Client: The target is Universal stress protein, with this sequence: MYDRILLPTDGSGPSEAARDHAIGLAAAYDATLHAIYVVDDDALRAARIDSDVVVEGFETEGESLLDEVAASAAGASVDCETAVLHGHPHEVITEYAADNDVDLIVMGTHGRHGVSRFLLGSVTERVVRTSDVPVLTVRSEDADIEDDAEDV

The starting minibinder is: GPYIDLRDYAGEPVELPEEIRRRVLDMLLFIVPVMGTPADAAALRYHVENAETSTIPITRSVYNLLKDDEVFFPYKDKDGNDQTMFIGFTDPDQ

This is the structural model for those sequences.
Amino acid sequence: MYDRILLPTDGSGPSEAARDHAIGLAAAYDATLHAIYVVDDDALRAARIDSDVVVEGFETEGESLLDEVAASAAGASVDCETAVLHGHPHEVITEYAADNDVDLIVMGTHGRHGVSRFLLGSVTERVVRTSDVPVLTVRSEDADIEDDAEDV
Amino acid sequence: GPYIDLRDYAGEPVELPEEIRRRVLDMLLFIVPVMGTPADAAALRYHVENAETSTIPITRSVYNLLKDDEVFFPYKDKDGNDQTMFIGFTDPDQ
């Protein structure tokens, strides 16, 4: 029955492909989509970004991205809840999934089908390895360009 | 024809005891009806329930819906250790 689908988003190409898949799944199952954006305050502080203005800028950007997701979900008649959250992304994602009884996490990936972790971004890999619920990763053809070539 | 390939994160085939088989079926039936028909879901249920190996046949219509996706989900292996299963979709004719 029902289902609750979590879509962490960062506005990247892989994240947009994951959004489209998550909305399609939620529409078909009459599920609620949970879209979240995570501000990594501790990473910013470690980089000596200690400005409330900069943190608020990331929050505002996150809200704008989530508004786009919510608009797309509404266009497909999908109930969507959004949140801007703070913390380490992989921990926030897995904790949110547990706290909200999420049935599936949908995330973007950088790469092609395979069993190698080099085909996943670092947050996605950590979520896959630590999640208590299944993770669907979505490849994006638009994202098959520059980023993968530089990781080797 | 196309098939589902079940492996652990290290790339080894996953044994399909009843608990693992049930969890694989539940996940795949969650995503297949979005992208297929009730007949595709029934065929998938049959093949998962009767699979003797870590490769499970699927129809081409199911493959075309899932080919850009990969699914990872947690399970406990026979020794009780936490593991992650990889579910991939392969077409040997492509």
């Amino acid at each position: 029955m029902y289902d609750r689908i979590l879509l962490p988003t960062d506005g990247s190409g892989p994240s947009e492909a994951a959004r489209d898949h998550a909305i399609g799944l939620a529409a078909a199952y009459d599920a609620t989509l949970h879209a979240i954006y995570v501000v990594d305050d501790d990473a910013l502080r470690a980089a000596r970004i200690d400005s409330d203005v900069v943190v608020e800028g990331f929050e505002t950007e996150g809200e704008s991205l989530l508004d786009e997701v919510a608009a797309s979900a509404a266009g497909a008649s999908v109930d969507c809840e959004t949140a801007v959250l703070h913390g380490h992304p992989h921990e926030v994602i897995t904790e949110y999934a547990a706290d909200n009884d999420v049935d599936l996490i949908v995330m973007g990936t950088h790469g092609r089908h395979g069993v190698s972790r080099f085909l996943l971004g670092s947050v996605t890999e950590r979520v896959v390895r630590t999640s208590d619920v299944p993770v669907l990763t979505v490849r994006s053809e638009d994202a098959d360009i520059e980023d993968d070539a530089e990781d080797v | 024809g196309p098939y589902i390939d079940l492996r652990d994160y290290a790339g080894e085939p996953v044994e399909l005891p009843e608990e693992i088989r049930r969890r694989v079926l539940d996940m795949l039936l969650f995503i297949v009806p979005v992208m297929g028909t009730p007949a595709d879901a029934a065929a998938l249920r049959y093949h998962v329930e009767n699979a003797e190996t870590s490769t499970i046949p699927i129809t081409r219509s199911v493959y075309n819906l899932l080919k850009d996706d990969e699914v990872f989900f947690p399970y406990k292996d026979k020794d009780g250790n936490d593991q992650t299963m990889f579910i991939g979709f392969t077409d040997p004719d492509q």

Consultant: All structures and binding outcomes discussed here are computed predictions, not measurements.

Client: What does F72G/F86R do to the binder?

Consultant: It makes a far poorer predicted binder, with no reliable placement on the target. In the starting design, Phe72 on binder strand 3 lies against target Leu120, Val128 and Thr137 and pairs its backbone with target Val135, while Phe86 on strand 4 has no steady contact. Glycine removes the ring and loosens the strand, a plausible cause, though the mutations aren't separated. The starting design remains the current lead.

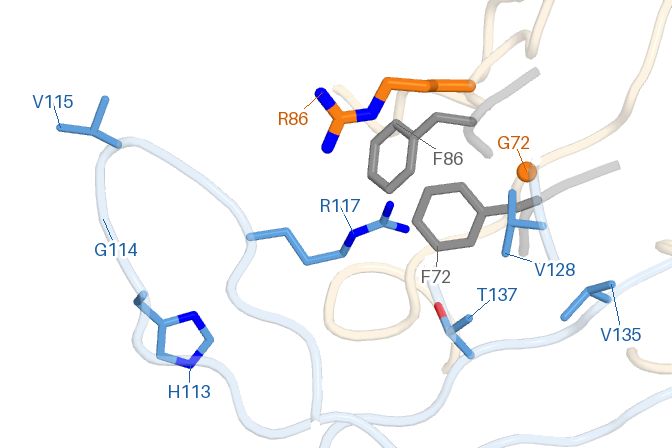
F72G/F86R, with old side chains gray, new ones orange, and target residues including Arg117, Val128, Val135 and Thr137 blue. The close-ups each come from a single predicted structure, whose polar contacts are dashed; some don't hold up in repeat predictions, and the text doesn't count them.

Client: How about F72M/F73S?

Consultant: This is also a far poorer predicted binder, and its position is uncertain. Flexible methionine replaces the flat ring at binder position 72, and small, polar serine replaces Phe73, which rests on target Pro134. Either could weaken the strand's nonpolar contact.

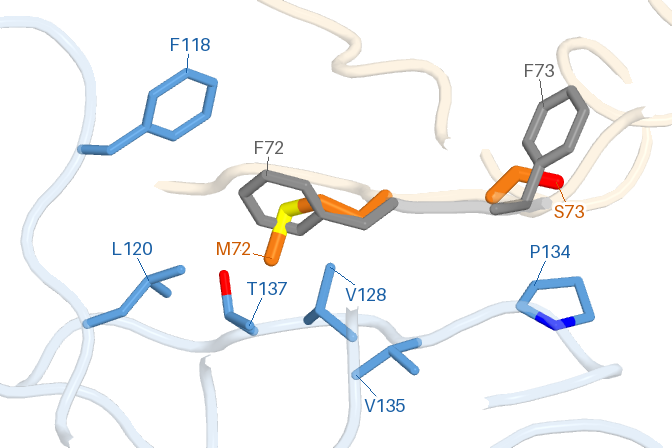
F72M/F73S beside target Leu120, Val128, Pro134 and Thr137.

Client: And Y9V/I31F?

Consultant: That pair gives a poorer predicted binder. In the current lead, loop residue Tyr9 leans on target Arg129, and Ile31 in helix 1 meets target Leu25. Valine may be too short or phenylalanine too bulky, but the variant has no dependable bound model to tell us.

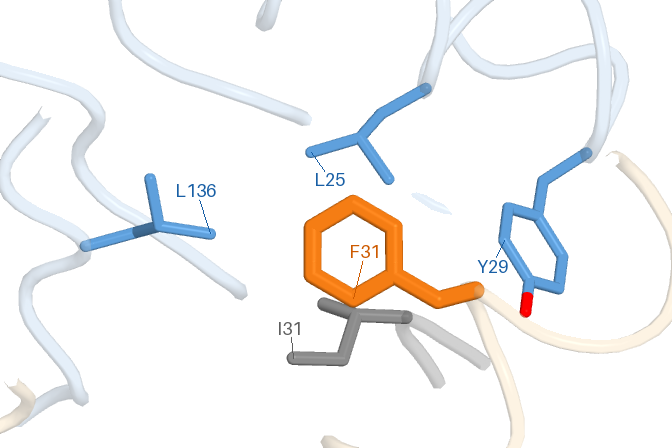
I31F, overlaid on the earlier design's pose, with target Leu25, Tyr29 and Leu136.

Client: What comes of D68P/F73W?

Consultant: A far poorer predicted binder, again without a trustworthy placement. Binder Asp68, in the loop before strand 3, forms a salt bridge and a backbone hydrogen bond with target Arg139. Proline has neither the charge nor a backbone NH, while tryptophan puts a larger ring where Phe73 meets target Pro134. Either or both may be responsible.

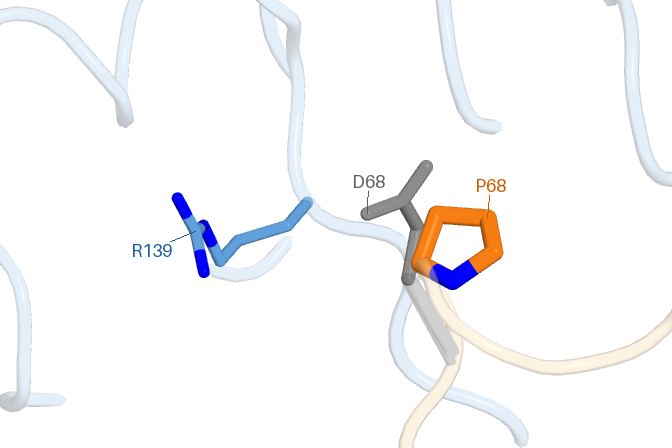
D68P next to target Arg139.

Client: What about D69F, on strand 3?

Consultant: It is a better predicted binder and becomes the current lead. Binder Asp69 hydrogen-bonds to target His21 and touches Leu136; phenylalanine gives up that bond but lies against both residues and reaches target Val138. This largely nonpolar patch seems to suit a ring better than a charge. The gain comes even though binder Phe30 loses target Ile5 and binder Ile31 loses target Leu25.

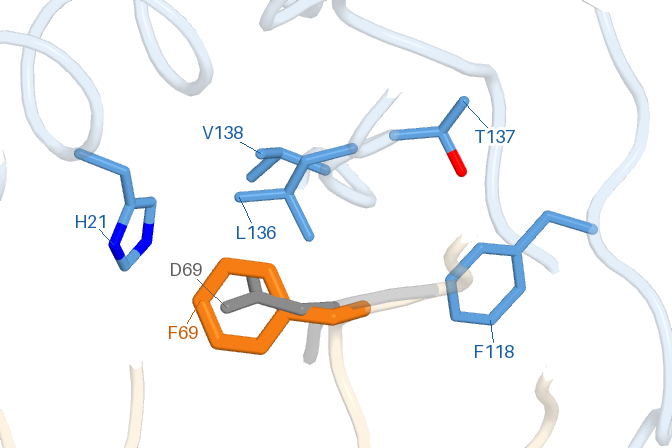
D69F among target His21, Leu136 and Val138.

Client: With Phe69 in place, how does V34A fare?

Consultant: The result is a better predicted binder, so Ala34 is carried forward. In binder helix 1, Val34 touches target Leu25, Ala28 and Tyr29. Alanine keeps only Tyr29, but adds a hydrogen bond to it from the backbone. Valine branches close to the backbone, which helices tend to disfavor, so removing it may let this segment settle.

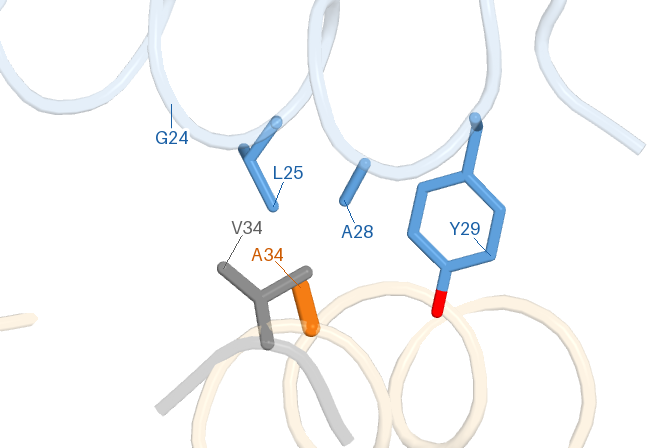
V34A facing target Leu25, Ala28 and Tyr29.

Client: What happens with Y9L/F73M?

Consultant: This step yields a far better predicted binder, and both mutations join the current lead. The partners are unchanged: binder Leu9 still meets target Arg129, and binder Met73 still meets target Pro134. Nonaromatic side chains may fit arginine's hydrocarbon stem and proline's ring more comfortably, but the contacts explain neither the size of the gain nor which mutation supplies it.

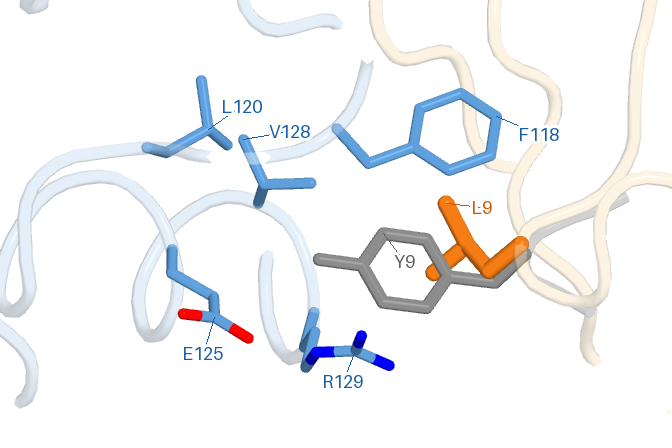
Y9L near target Glu125, Val128 and Arg129.

Client: And F69H/F72Y?

Consultant: It is a poorer predicted binder than the current lead. Binder His69 keeps target His21 and Leu136 and hydrogen-bonds to the former, but loses Val138. Binder Tyr72 keeps most of phenylalanine's contacts and bonds to the backbone of target Arg117, but loses Phe118. Helix 1 also gains some contacts. Polar groups may cost more to bury here than their hydrogen bonds repay, though neither mutation is tested alone.

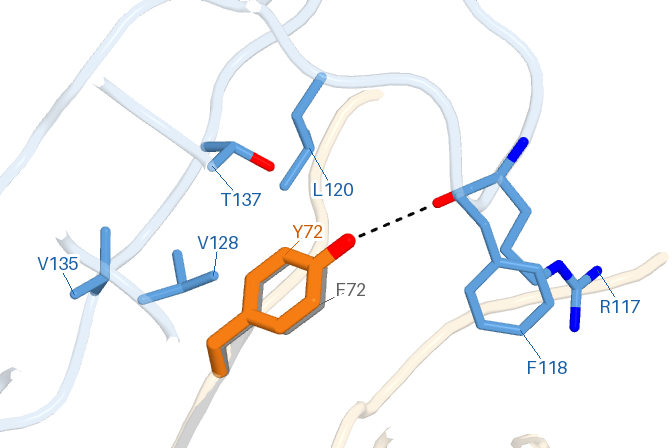
F72Y with target Arg117, Phe118, Leu120 and Val128.

Client: What does P33V do in helix 1?

Consultant: Predicted binding is about the same, and the mutation isn't kept. Proline and valine both just graze target Tyr29. Binder Met27 picks up target Leu104 and binder Ile31 picks up target Leu136, without evident benefit.

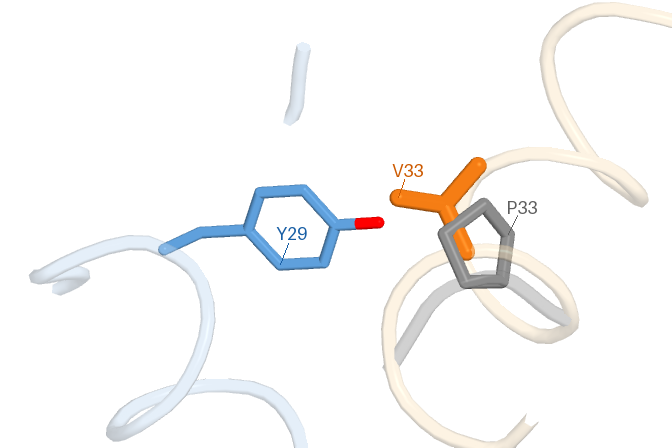
P33V beside target Tyr29.

Client: How does F69H/F72L compare?

Consultant: It comes out a far poorer predicted binder, with no convincing bound arrangement. The mutations replace the binder rings that cover target His21, Leu136 and Val138 at one spot and Phe118, Leu120, Val128 and Thr137 at another. Since His69 paired with Tyr72 retains a defined interface, position 72 probably needs a broad aromatic face as well as nonpolar character.

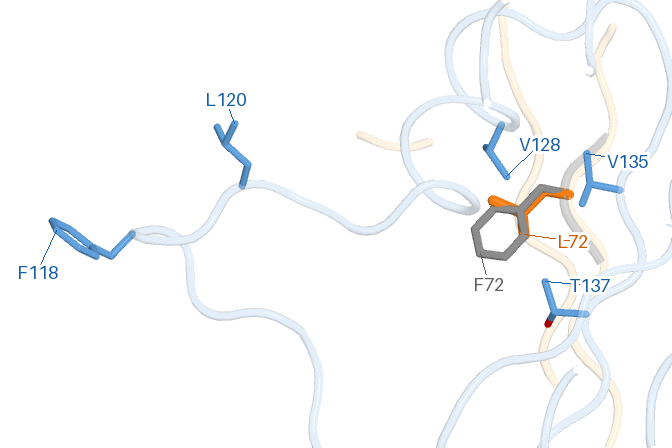
F72L among target Phe118, Leu120, Val128 and Thr137.

Client: What about L29M?

Consultant: It makes a comparable predicted binder, so the current lead stands. Binder Leu29 in helix 1 only brushes target Tyr29, and methionine does likewise. So marginal a contact probably has little to gain from a nonpolar swap.

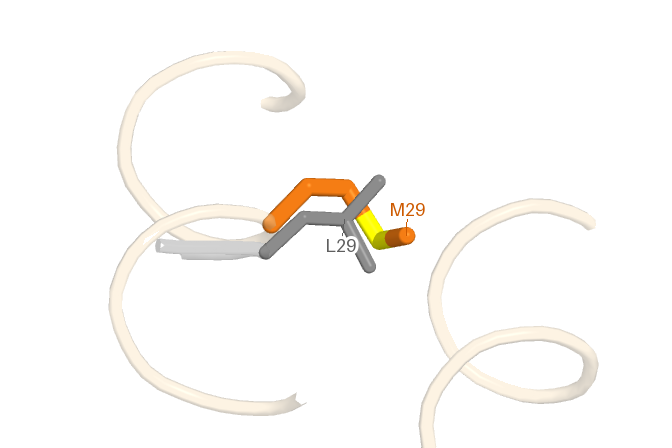
L29M, with no target residue near enough to draw.

Client: And its neighbor, F30I?

Consultant: That one is a poorer predicted binder. Binder Phe30 reaches from helix 1 into a nonpolar cluster of target Met1, Tyr2, Leu25, Tyr29 and Leu104. Isoleucine preserves the backbone hydrogen bond to Tyr29 but touches only Tyr2 and Tyr29, and binder Met27 loses target Tyr2. The shorter, branched side chain apparently cannot span the site.

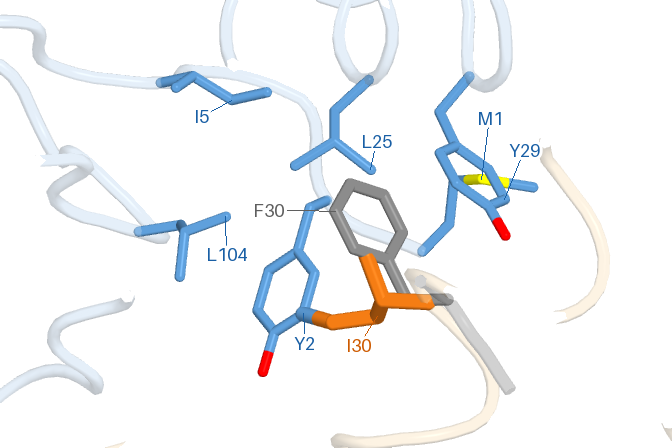
F30I with target Met1, Tyr2, Leu25, Tyr29 and Leu104.

Client: Where does D5Y/F30M land?

Consultant: It is a far poorer predicted binder. Binder Met30 holds target Tyr2, Tyr29 and Leu104 but loses Met1 and Leu25, and binder Met27 again parts from target Tyr2. Position 5, on binder strand 1, has no lasting target contact with either side chain. Losing the ring may contribute, but the contacts don't explain so large a drop, and D5Y could matter too.

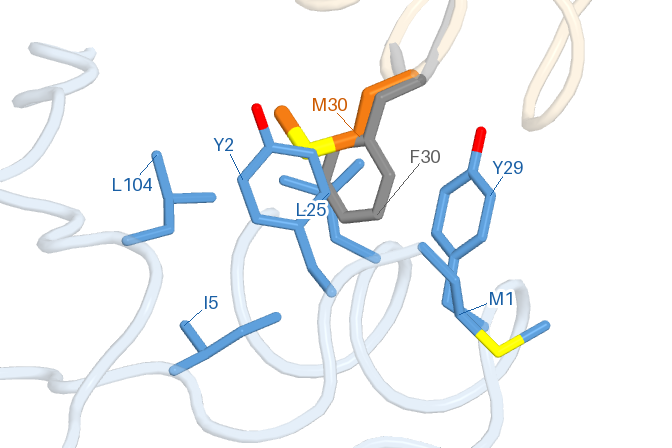
F30M near target Met1, Tyr2, Leu25, Tyr29 and Leu104.

Client: What is the effect of M35I?

Consultant: Predicted binding is essentially unchanged, and Met35 stays. Neither side chain at this helix 1 position engages the target consistently, which fits the neutral result. Binder Ile31 gains a contact with target Leu136, to no clear advantage.

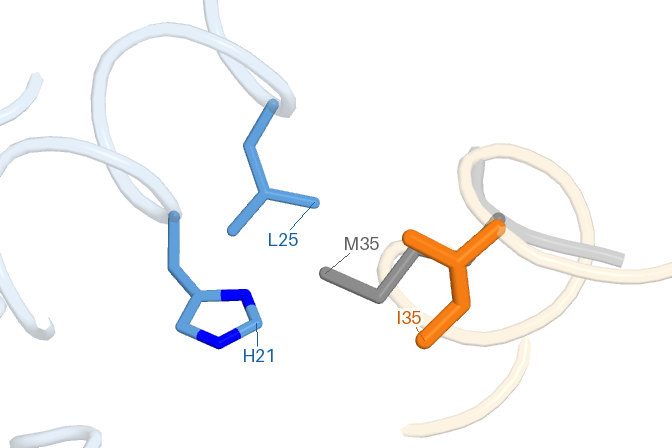
M35I with target His21 and Leu25.

Client: And A34Q?

Consultant: As a predicted binder it is level with the current lead, which keeps Ala34. Glutamine loses alanine's contact with target Tyr29, while binder Ile31 gains target His21 and Leu136, and binder Pro33 gains target Leu25. Those shifts may compensate. Like alanine, glutamine suits a helix better than valine does, so that preference may matter more here than size.

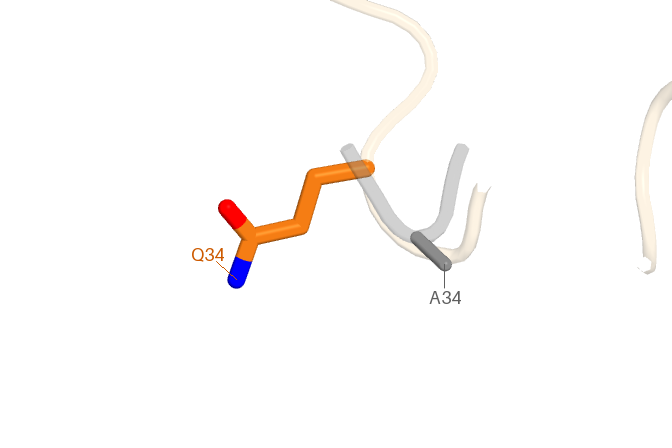
A34Q, with the old binder overlaid on the new pose and no target residue close enough to show.

Client: How does F30Y/T84Y turn out?

Consultant: The pair makes a far poorer predicted binder. Binder Tyr30 keeps most of the ring's contacts and hydrogen-bonds to the backbone of target Tyr2, but loses Met1. On binder strand 4, where Thr84 only skims target Val128, tyrosine rests against Val128 and Arg129 and bonds to the latter's backbone. Meanwhile binder Phe72 loses target Phe118, and binder Pro74 loses target Asp132 and Pro134. Accommodating the tyrosines may disturb strand 3, though neither can be singled out.

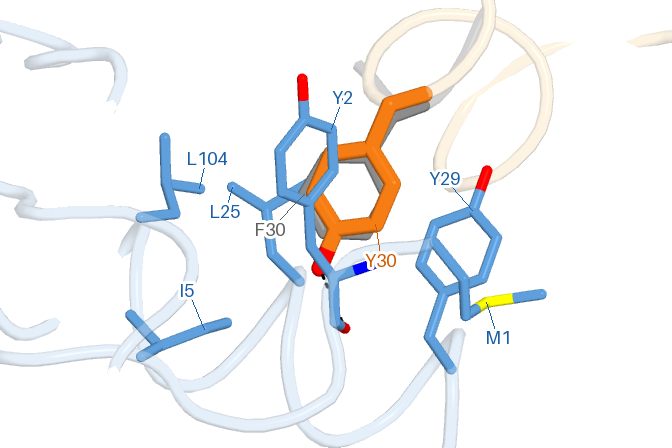
F30Y beside target Met1, Tyr2, Leu25, Tyr29 and Leu104.

Client: What about F30L?

Consultant: Leucine gives a poorer predicted binder. Like isoleucine, it retains target Tyr2 and Tyr29 but loses Met1, Leu25 and Leu104, and binder Met27 loses target Tyr2. With both isomers falling short, phenylalanine's reach and flat shape seem to be what counts.

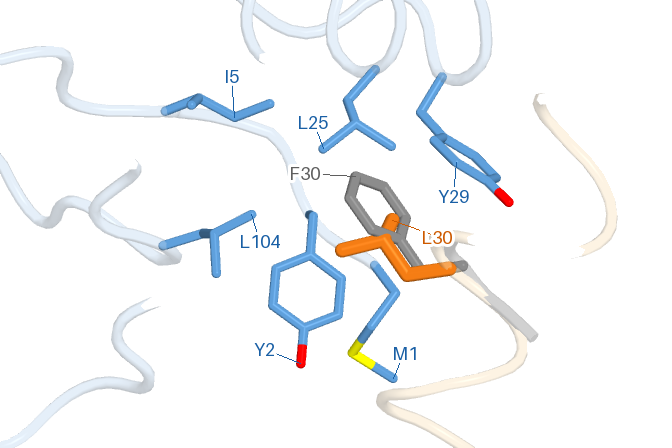
F30L among target Met1, Tyr2, Leu25, Tyr29 and Leu104.

Client: And P33G/F86R?

Consultant: This is a better predicted binder and becomes the current lead. Binder Gly33, like proline, scarcely reaches target Tyr29. Binder Phe86 by now rests on target Arg117 and Phe118, and arginine gives up both. Binder Phe72 also loses target Phe118, while binder Ile31 gains target Leu136, as it does in some neutral steps. The contacts don't account for the gain. Glycine might relax helix 1, or arginine might suit an exposed site on strand 4.

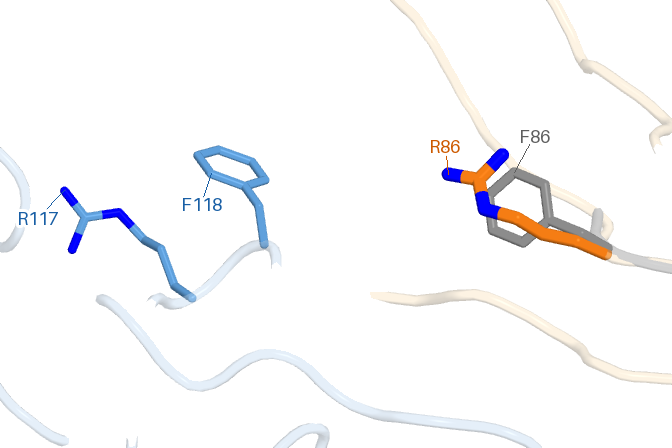
F86R near target Arg117 and Phe118.

Client: Which design is best overall?

Consultant: The one carrying Y9L/P33G/V34A/D69F/F73M/F86R, a far better predicted binder than the start, with a confidently modelled interface. Its sequence is: GPYIDLRDLAGEPVELPEEIRRRVLDMLLFIVGAMGTPADAAALRYHVENAETSTIPITRSVYNLLKDFEVFMPYKDKDGNDQTMRIGFTDPDQ

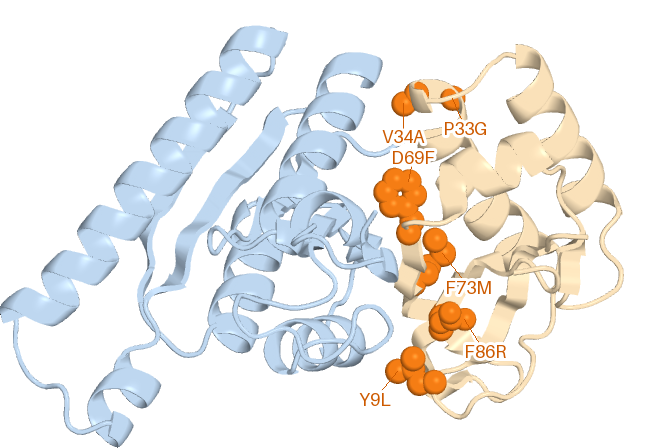
The whole final complex, with the target pale blue, the binder pale orange and side chains that differ from the start as orange spheres.

Client: So what does this target want from a binder?

Consultant: The predictions favor a strand and adjoining loop that pair with the target's backbone, joining binder Asp68, Glu70 and Phe72 to target Arg139, Thr137 and Val135. Around that pairing they favor phenylalanines on nonpolar patches: binder Phe69 on target His21, Leu136 and Val138; binder Phe72 on target Leu120, Val128 and Thr137; and binder Phe30 among target Met1, Tyr2, Leu25, Tyr29 and Leu104.

In support, they favor binder Leu9 and Met73 as a pair, against target Arg129 and Pro134, and alanine or glutamine over valine at binder position 34. Binder Gly33 and Arg86 help together, while binder positions 29 and 35 tolerate the nonpolar swaps tried.

They disfavor aliphatic replacements for binder Phe30, and combinations that remove the ring at position 72, put proline at 68 or make the phenylalanine sites more polar, even when new hydrogen bonds form.